# Design review: a nanobody against H0018 of bacteriophage VT1-Sakai

Target, H0018 (possibly a single domain): MANPNILNVTSIIGNSLTVAVGTSATQLASNAASSGKVFKINSILIANIDGTSAADVTVNIYSAAALGGTGLAIASTISVPADASLIVTDKTTSFYLLENQSIGAIAGTASDLVATISFEEIT

Starting nanobody: QVQLVESGGGLVQAGGSLRLSCAASGITSDDYAYGWYRQAPGKERELVAGIFEKIGYTYYADSVKGRFTISRDNAKNTVYLQMNSLKPEDTAVYYCAARDFGDSYEKYWGQGTQVTVSS

The predicted pose of the binder on its target:
């Protein structure tokens, strides 16, 4: 079994991370191969803290941990206006990150985008 | 409020088959995982099979792999356990369970249905 026995859960640990988004893929979460965990991704927020310029953001789910494999977008080249925030997912659209998957964010140009992700590690 | 009602238990000869049903009500989202547990006299309750369709998850205890199949009908909010090639060791009360991953992480139980496998 690649994923944990989610009916007999033994641990639920909350995590959050805030990180500047670069023009190379920036890791938001990584579920290692064979971790025995499922991550429930509760929210991803991208804030543009630049007061004058919009910036594009792409958020991908990757087919391997540590931004490995193939990234498929859950947000693709979305313009975040100056001083605005983009909600990529929230509690009502939460999804699950399985073993050997990861999430990354990419700014289209050098910019002041900040990503915040909230998730729970379920063992 | 979530409620689970099992049916389909009974007496069956070894080698036979039964299909258990678990009717679920009060389900508010697709973020529930469902399982079948069993408890034989004098033993601890054990997870036999589990399903969480949203993430493509299925689980089977080693003692039932290849013989039991869990499935779910979303339109009817019903979880099934198809039990084939039954053995006297499968004799137990079978319980349906559901765990809410969308909000509370609470686990809900049915009242159980008896399965008796005679040799």
């Amino acid at each position: 079994m690649a994923n944990p026995n989610i009916l007999n859960v033994t641990s639920i640990i909350g995590n959050s991370l805030t990180v500047a988004v670069g023009t190379s893929a920036t890791q938001l979460a990584s579920n290692a191969a064979s971790s025995g965990k499922v991550f429930k991704i509760n929210s991803i927020l991208i804030a543009n803290i630049d007061g004058t310029s919009a910036a594009d953001v792409t958020v991908n789910i990757y087919s391997a941990a540590a931004l490995g494999g193939t990234g498929l977008a859950i947000a693709s080249t979305i313009s975040v206006p100056a001083d605005a925030s983009l909600i990529v997912t929230d509690k009502t659209t939460s999804f699950y990150l399985l073993e050997n998957q990861s999430i990354g964010a990419i700014a289209g140009t050098a910019s002041d985008l900040v990503a915040t992700i909230s998730f729970e590690e379920i063992t | 409020q979530v409620q689970l009602v099992e049916s389909g238990g009974g007496l069956v000869q070894a080698g036979g088959s039964l299909r258990l049903s678990c009717a679920a009500s009060g389900i508010t989202s697709d973020d529930y995982a469902y399982g079948w547990y069993r408890q034989a006299p004098g033993k601890e309750r054990e997870l036999v099979a589990g399903i969480f369709e949203k993430i493509g998850y299925t689980y089977y205890a080693d003692s039932v792999k290849g013989r039991f199949t869990i499935s779910r009908d979303n339109a009817k909010n019903t979880v099934y356990l198809q039990m084939n090639s039954l053995k006297p060791e499968d004799t137990a009360v079978y319980y349906c369970a559901a765990r809410d991953f969308g909000d509370s992480y609470e686990k809900y139980w049915g009242q159980g249905t008896q399965v008796t496998v005679s040799s």

The site combines the target's N-terminal loop, including I6, L7, N8 and V9, with a neighboring surface formed by I12, K40, Y96, L98, E120 and I122. Both chains are numbered sequentially, without antibody-specific numbering. All structures and binding effects here are computed estimates that only experiments could confirm.

## 1. Position 99

The first edit, R to E at position 99 in CDR3, ranked lower than the start. Arginine had rested against target V9, whereas glutamate only grazed I6, L7 and V9. Binder Y37 also stopped packing against target N8. A shorter, acidic side chain probably suited this largely nonpolar stretch less well.

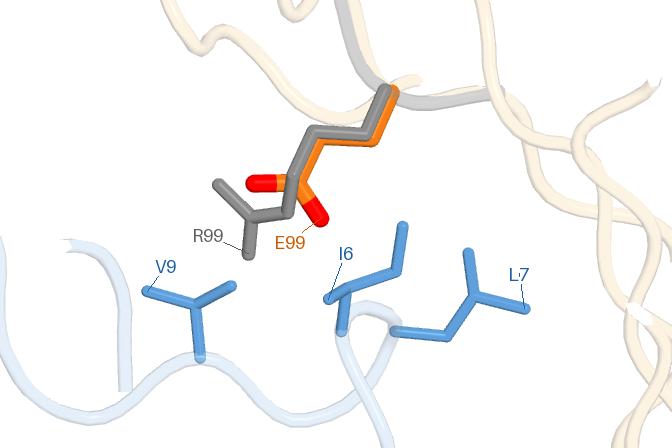
R to E at position 99 near I6, L7 and V9, with the old side chain gray, the new one orange and target residues blue. Throughout, dashed lines are the polar contacts of just the one model drawn; the text counts only contacts that most of the models share.

## 2. Positions 32 and 104

Y to W at position 32 in CDR1, with S to D at position 104 in CDR3, improved the modelled interface, and both were kept. Neither position touched the target consistently, before or after. Elsewhere, binder R99 gained a hydrogen bond to the backbone of target I6, while binder F101 lost contact with V9. Any benefit may have been indirect, through loop shape, and cannot be assigned to either edit.

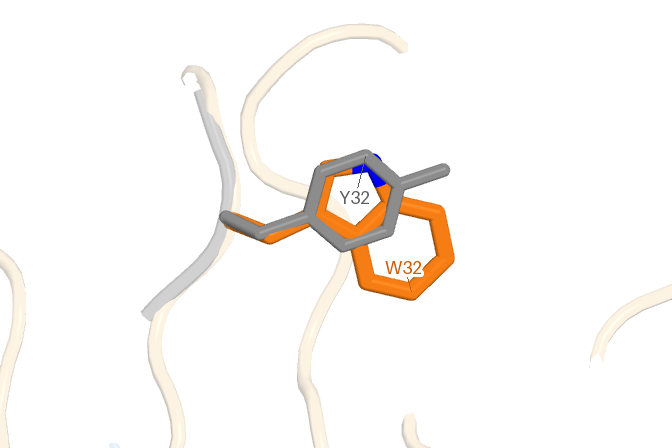
Y to W at position 32, with no target residue close enough to draw.

## 3. Positions 99 and 107

Predicted affinity decreased sharply with R to L at position 99 and K to L at position 107, both in CDR3. Arginine had hydrogen-bonded to the backbone of target I6 and L7 and leaned on V9, and lysine had bonded to the L7 backbone. L99 merely packed against L7, and L107 made no lasting contact. Leucine side chains cannot donate hydrogen bonds, which plausibly explains the loss.

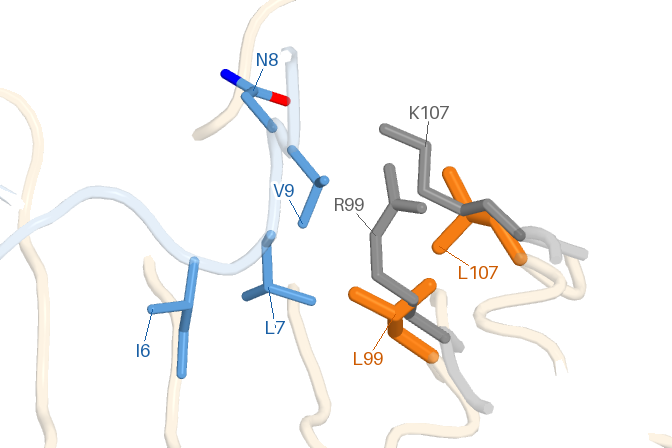
R to L at position 99 and K to L at position 107, near target I6, L7, N8 and V9.

## 4. Positions 57 and 102

Y to P at position 57 in CDR2 and G to R at position 102 in CDR3 were computed to be strongly unfavorable. Y57 had lain against target I6, and G102 had brushed K40. The variant could not be placed reliably, so its contacts are unknown. Proline may have distorted CDR2, or arginine may have crowded and repelled K40.

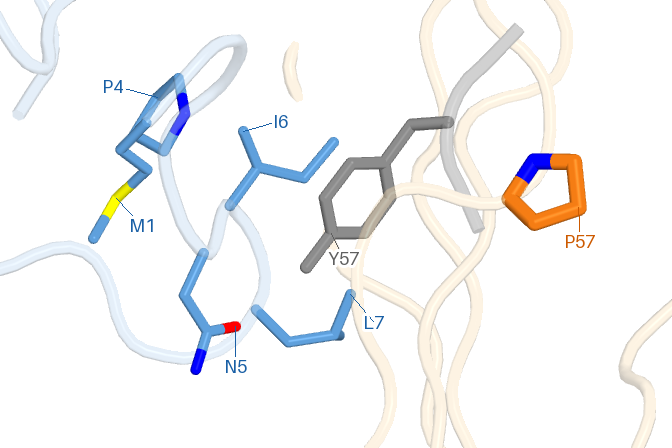
Y to P at position 57, near target M1, P4, N5, I6 and L7.

## 5. Position 31

With D to I at position 31 in CDR1, the design ranked far lower. Aspartate had hydrogen-bonded to target Y96, which an isoleucine side chain cannot do. No dependable binding arrangement emerged, but this lone edit suggests that the polar contact mattered.

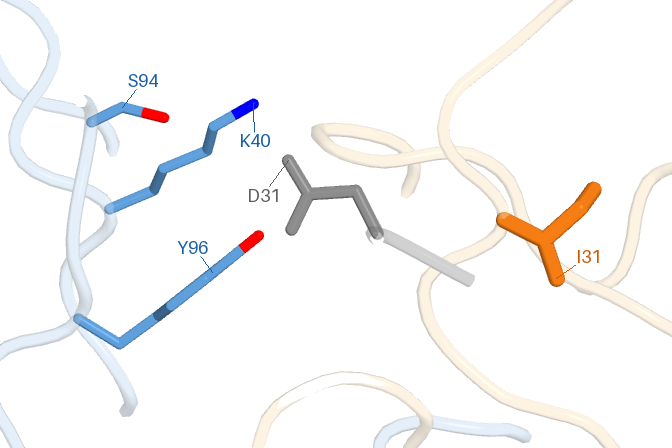
D to I at position 31, overlaid on the earlier pose, with target K40, S94 and Y96.

## 6. Positions 29, 106 and 107

This step combined S to Y at position 29 in CDR1 with E to R at position 106 and K to L at position 107 in CDR3. Predicted affinity increased, and all three were carried forward. Positions 29 and 106 had no persistent target contact in either form, and position 107 exchanged its hydrogen bond to target L7 for a glancing touch. These contacts do not explain the gain. They do show that the lysine's bond was dispensable here, pointing to position 99 as the likelier problem in step 3.

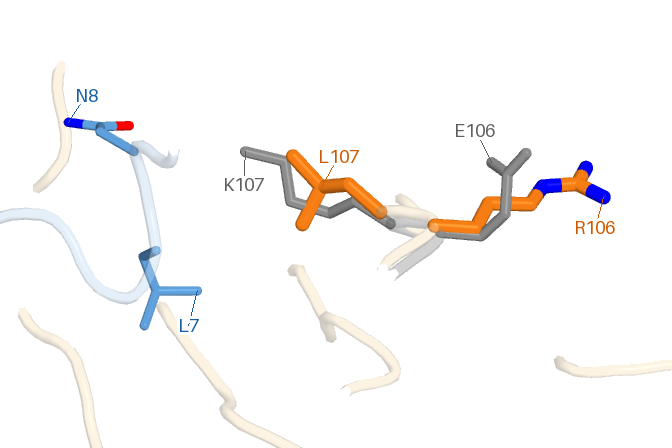
K to L at position 107 and E to R at position 106, near target L7 and N8.

## 7. Positions 55, 101 and 107

I to V at position 55 in CDR2, with F to L at position 101 and L to K at position 107 in CDR3, proved far inferior by the score. I55 had contacted target I6, Y96 and L98. F101 had nestled against I6, Y96 and I122, its backbone bonded to K40, while L107 only skimmed L7. The new pose was uncertain, but shrinking two hydrophobic side chains may have left the surface around Y96 poorly covered.

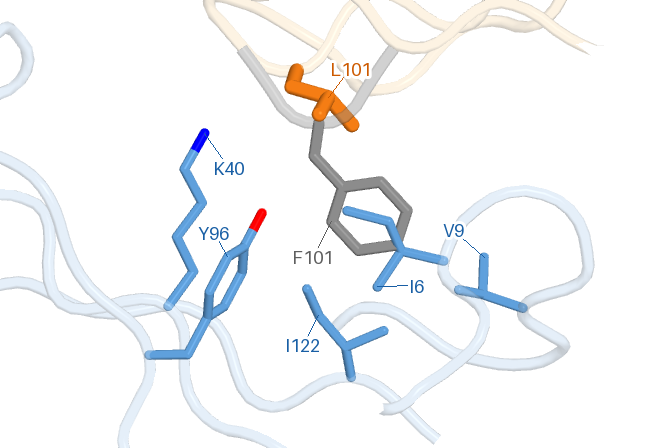
F to L at position 101, with target I6, V9, K40, Y96 and I122.

## 8. Position 101

F to W at position 101 in CDR3 improved the modelled interface, making this the best design so far. Tryptophan kept phenylalanine's contacts with target I6, Y96, I122 and K40, and also reached V38. It added a side-chain hydrogen bond to the I6 backbone, and its own backbone bonded to Y96. Neighboring binder G102 gained a backbone bond to K40. The indole probably fitted because it offers both a broad nonpolar face and an NH donor.

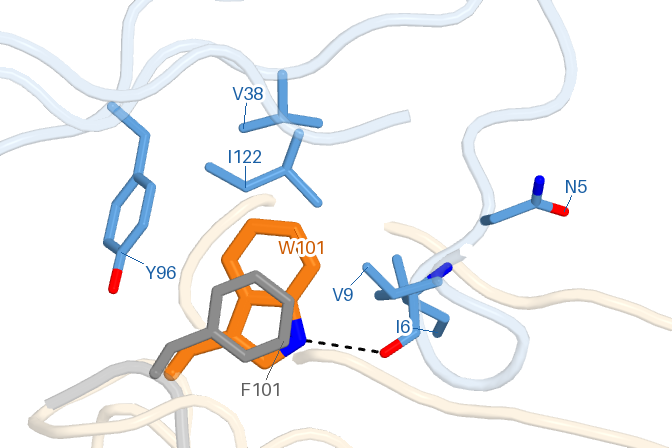
F to W at position 101, among target N5, I6, V9, V38, Y96 and I122.

## 9. Position 52

Predicted affinity decreased steeply after F to T at position 52 in CDR2. Threonine still contacted target I6 and Y96, as phenylalanine had, but the surroundings rearranged. Binder D31 and K54 left Y96, forming a salt bridge with target K40 and a hydrogen bond to the T92 backbone, respectively. Binder W101 reached I12. The large ring may have braced the contacts around Y96, and the new ones evidently did not compensate.

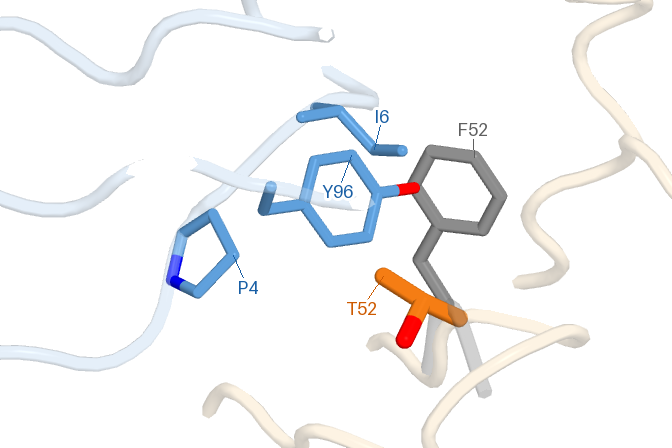
F to T at position 52, with the old binder overlaid on the new pose, near target P4, I6 and Y96.

## 10. Positions 31, 103 and 105

D to Q at position 31 in CDR1, plus D to S at position 103 and Y to I at position 105 in CDR3, ranked much lower. D31 had bonded to target Y96, and D103 had lightly touched K40. Y105 had covered I12, E120 and I122 while hydrogen-bonding to E120. The variant had no trustworthy pose. Losing tyrosine's ring and hydroxyl is one possible cause, and altering position 31 is another.

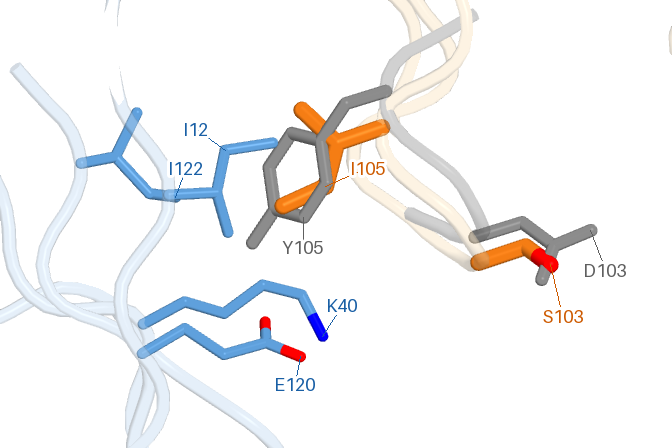
Y to I at position 105 and D to S at position 103, near target I12, K40, E120 and I122.

## 11. Positions 32, 101 and 102

The modelled interface deteriorated badly with W to Y at position 32 in CDR1, W to L at position 101 and G to S at position 102 in CDR3. Position 32 still lacked steady contact, and positions 101 and 102 retained their backbone bonds to target K40. Leucine still touched I6 but lost tryptophan's hydrogen bond there and its contacts with V38, Y96 and I122. That makes position 101 the likeliest cause, though the edits were not separated.

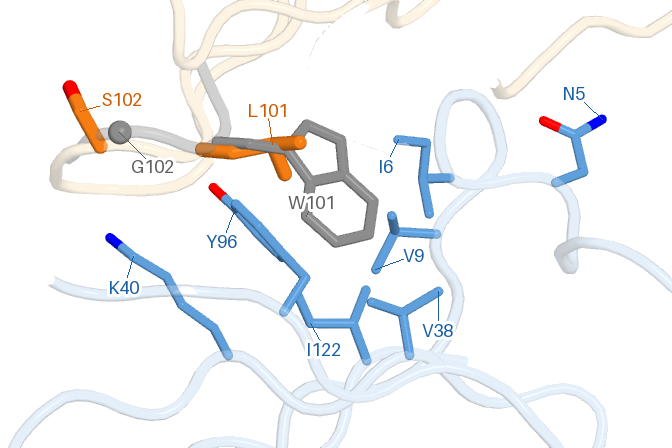
W to L at position 101 and G to S at position 102, with target I6, V38, K40, Y96 and I122 among the residues shown.

## 12. Positions 33, 57 and 99

Together, A to E at position 33 in CDR1, Y to P at position 57 in CDR2 and R to Q at position 99 in CDR3 were computed to be highly unfavorable. All three had held the target's N-terminal loop: A33 at I6 and L7, R99 at L7 and V9, and Y57 along M1, N3, P4 and I6, with a hydrogen bond to N3. The new placement was unreliable. Burying glutamate against nonpolar residues could have been costly, as could either other edit.

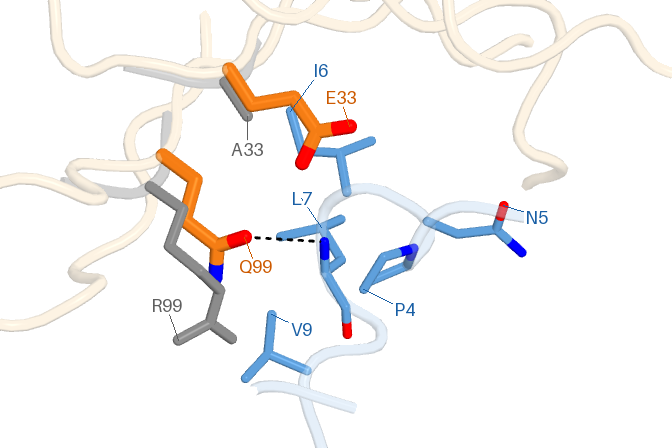
R to Q at position 99 and A to E at position 33, near target P4, N5, I6, L7 and V9.

## 13. Position 35

G to V at position 35 in CDR1 was inferior by the score. Valine pressed against target L7, which glycine had only grazed, and binder Y57 and Y59 gained contacts along the same loop. However, binder A33 lost I6 and L7, and Y37 stopped packing against N8. The added bulk seems to have displaced the loop.

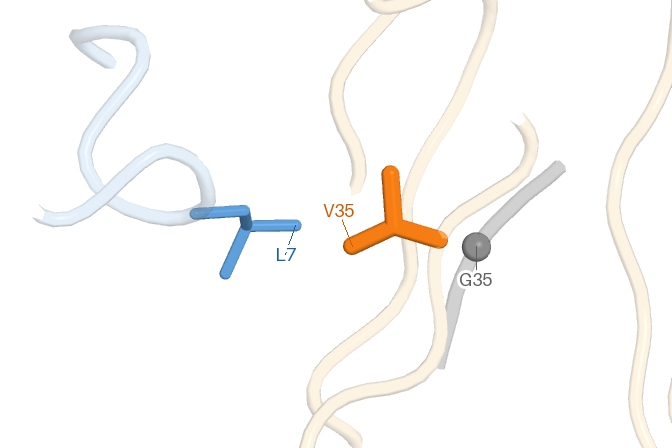
G to V at position 35, beside target L7.

## 14. Positions 31, 54 and 101

Predicted affinity decreased markedly with D to A at position 31 in CDR1, K to R at position 54 in CDR2 and W to F at position 101 in CDR3. Alanine lost the hydrogen bond to target Y96 and hardly reached it. Phenylalanine gave up V38 and the bond to the I6 backbone. Arginine stayed against Y96 and added a bond to the S94 backbone. Steps 5 and 8 suggest that both losses contributed.

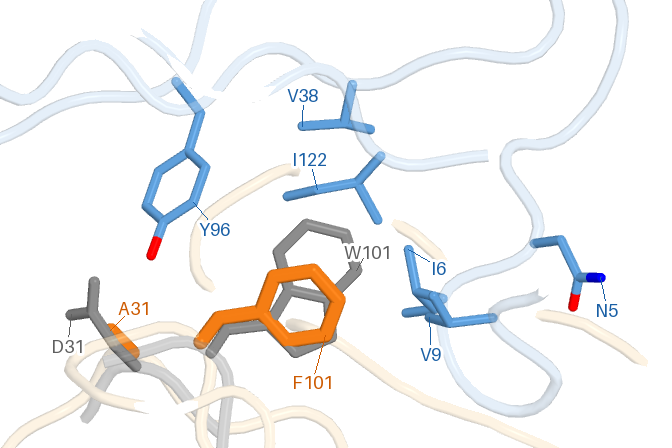
W to F at position 101 and D to A at position 31, near target N5, I6, V9, V38, Y96 and I122.

## 15. Positions 33, 51 and 97

A to S at position 33 in CDR1, I to E at position 51 in CDR2 and A to V at position 97 in CDR3 ranked far lower. Serine sat more loosely against target I6 and L7 than alanine had, while positions 51 and 97 remained marginal contacts. Binder W101 lost its bond to the I6 backbone, and Y37 and R99 lost packing against N8 and L7, respectively. Although W101 reached V9 and Y105 reached K40, the hold on the loop appeared weaker. Glutamate may also have disturbed the nanobody's core.

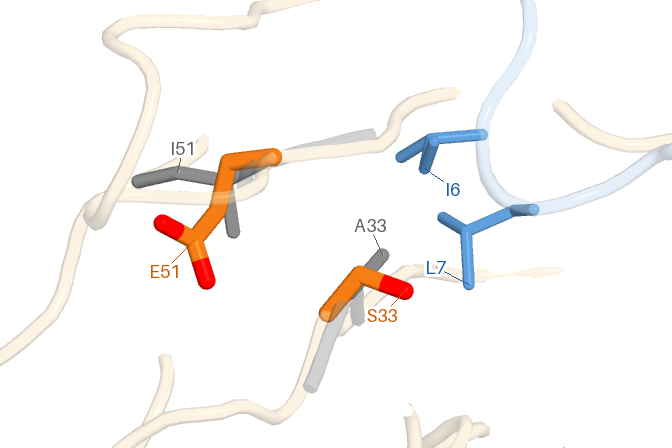
A to S at position 33 and I to E at position 51, near target I6 and L7.

## The best design and what the target wants

The design from step 8 was best overall, ranking far above the start with a confidently predicted interface. It carried Y29, W32, W101, D104, R106 and L107.

Final nanobody: QVQLVESGGGLVQAGGSLRLSCAASGITYDDWAYGWYRQAPGKERELVAGIFEKIGYTYYADSVKGRFTISRDNAKNTVYLQMNSLKPEDTAVYYCAARDWGDDYRLYWGQGTQVTVSS

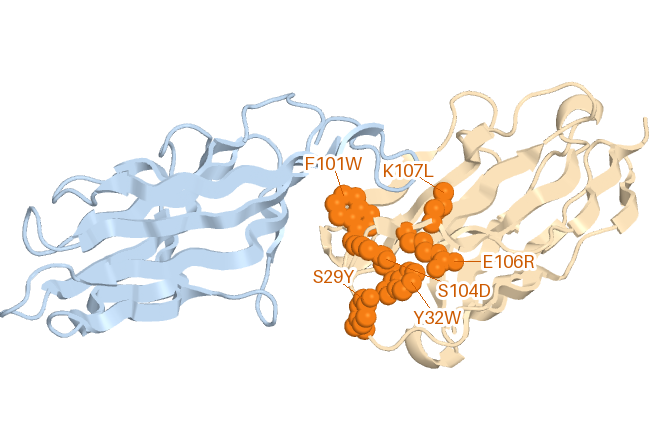
The final complex, with the target pale blue, the binder pale orange and side chains that differ from the start as orange spheres.

The predictions favor tryptophan at binder position 101, spanning target I6, V38, Y96 and I122 while donating a hydrogen bond. Around target Y96, they favor aspartate at 31 and a large aromatic ring at 52, supported by K54 and I55. Along the N-terminal loop, they favor arginine at 99 for its reach and backbone bonding, and glycine at 35 to leave room for L7.

Binder A33, Y57, G102 and Y105 also carry the modelled interface and seem worth keeping, although they were changed only in combinations. Framework Y37 and L47 support the loop but went untested. The predictions argue against smaller side chains at 52 or 101, added bulk at 35, proline at 57 and acidic residues facing I6 and L7.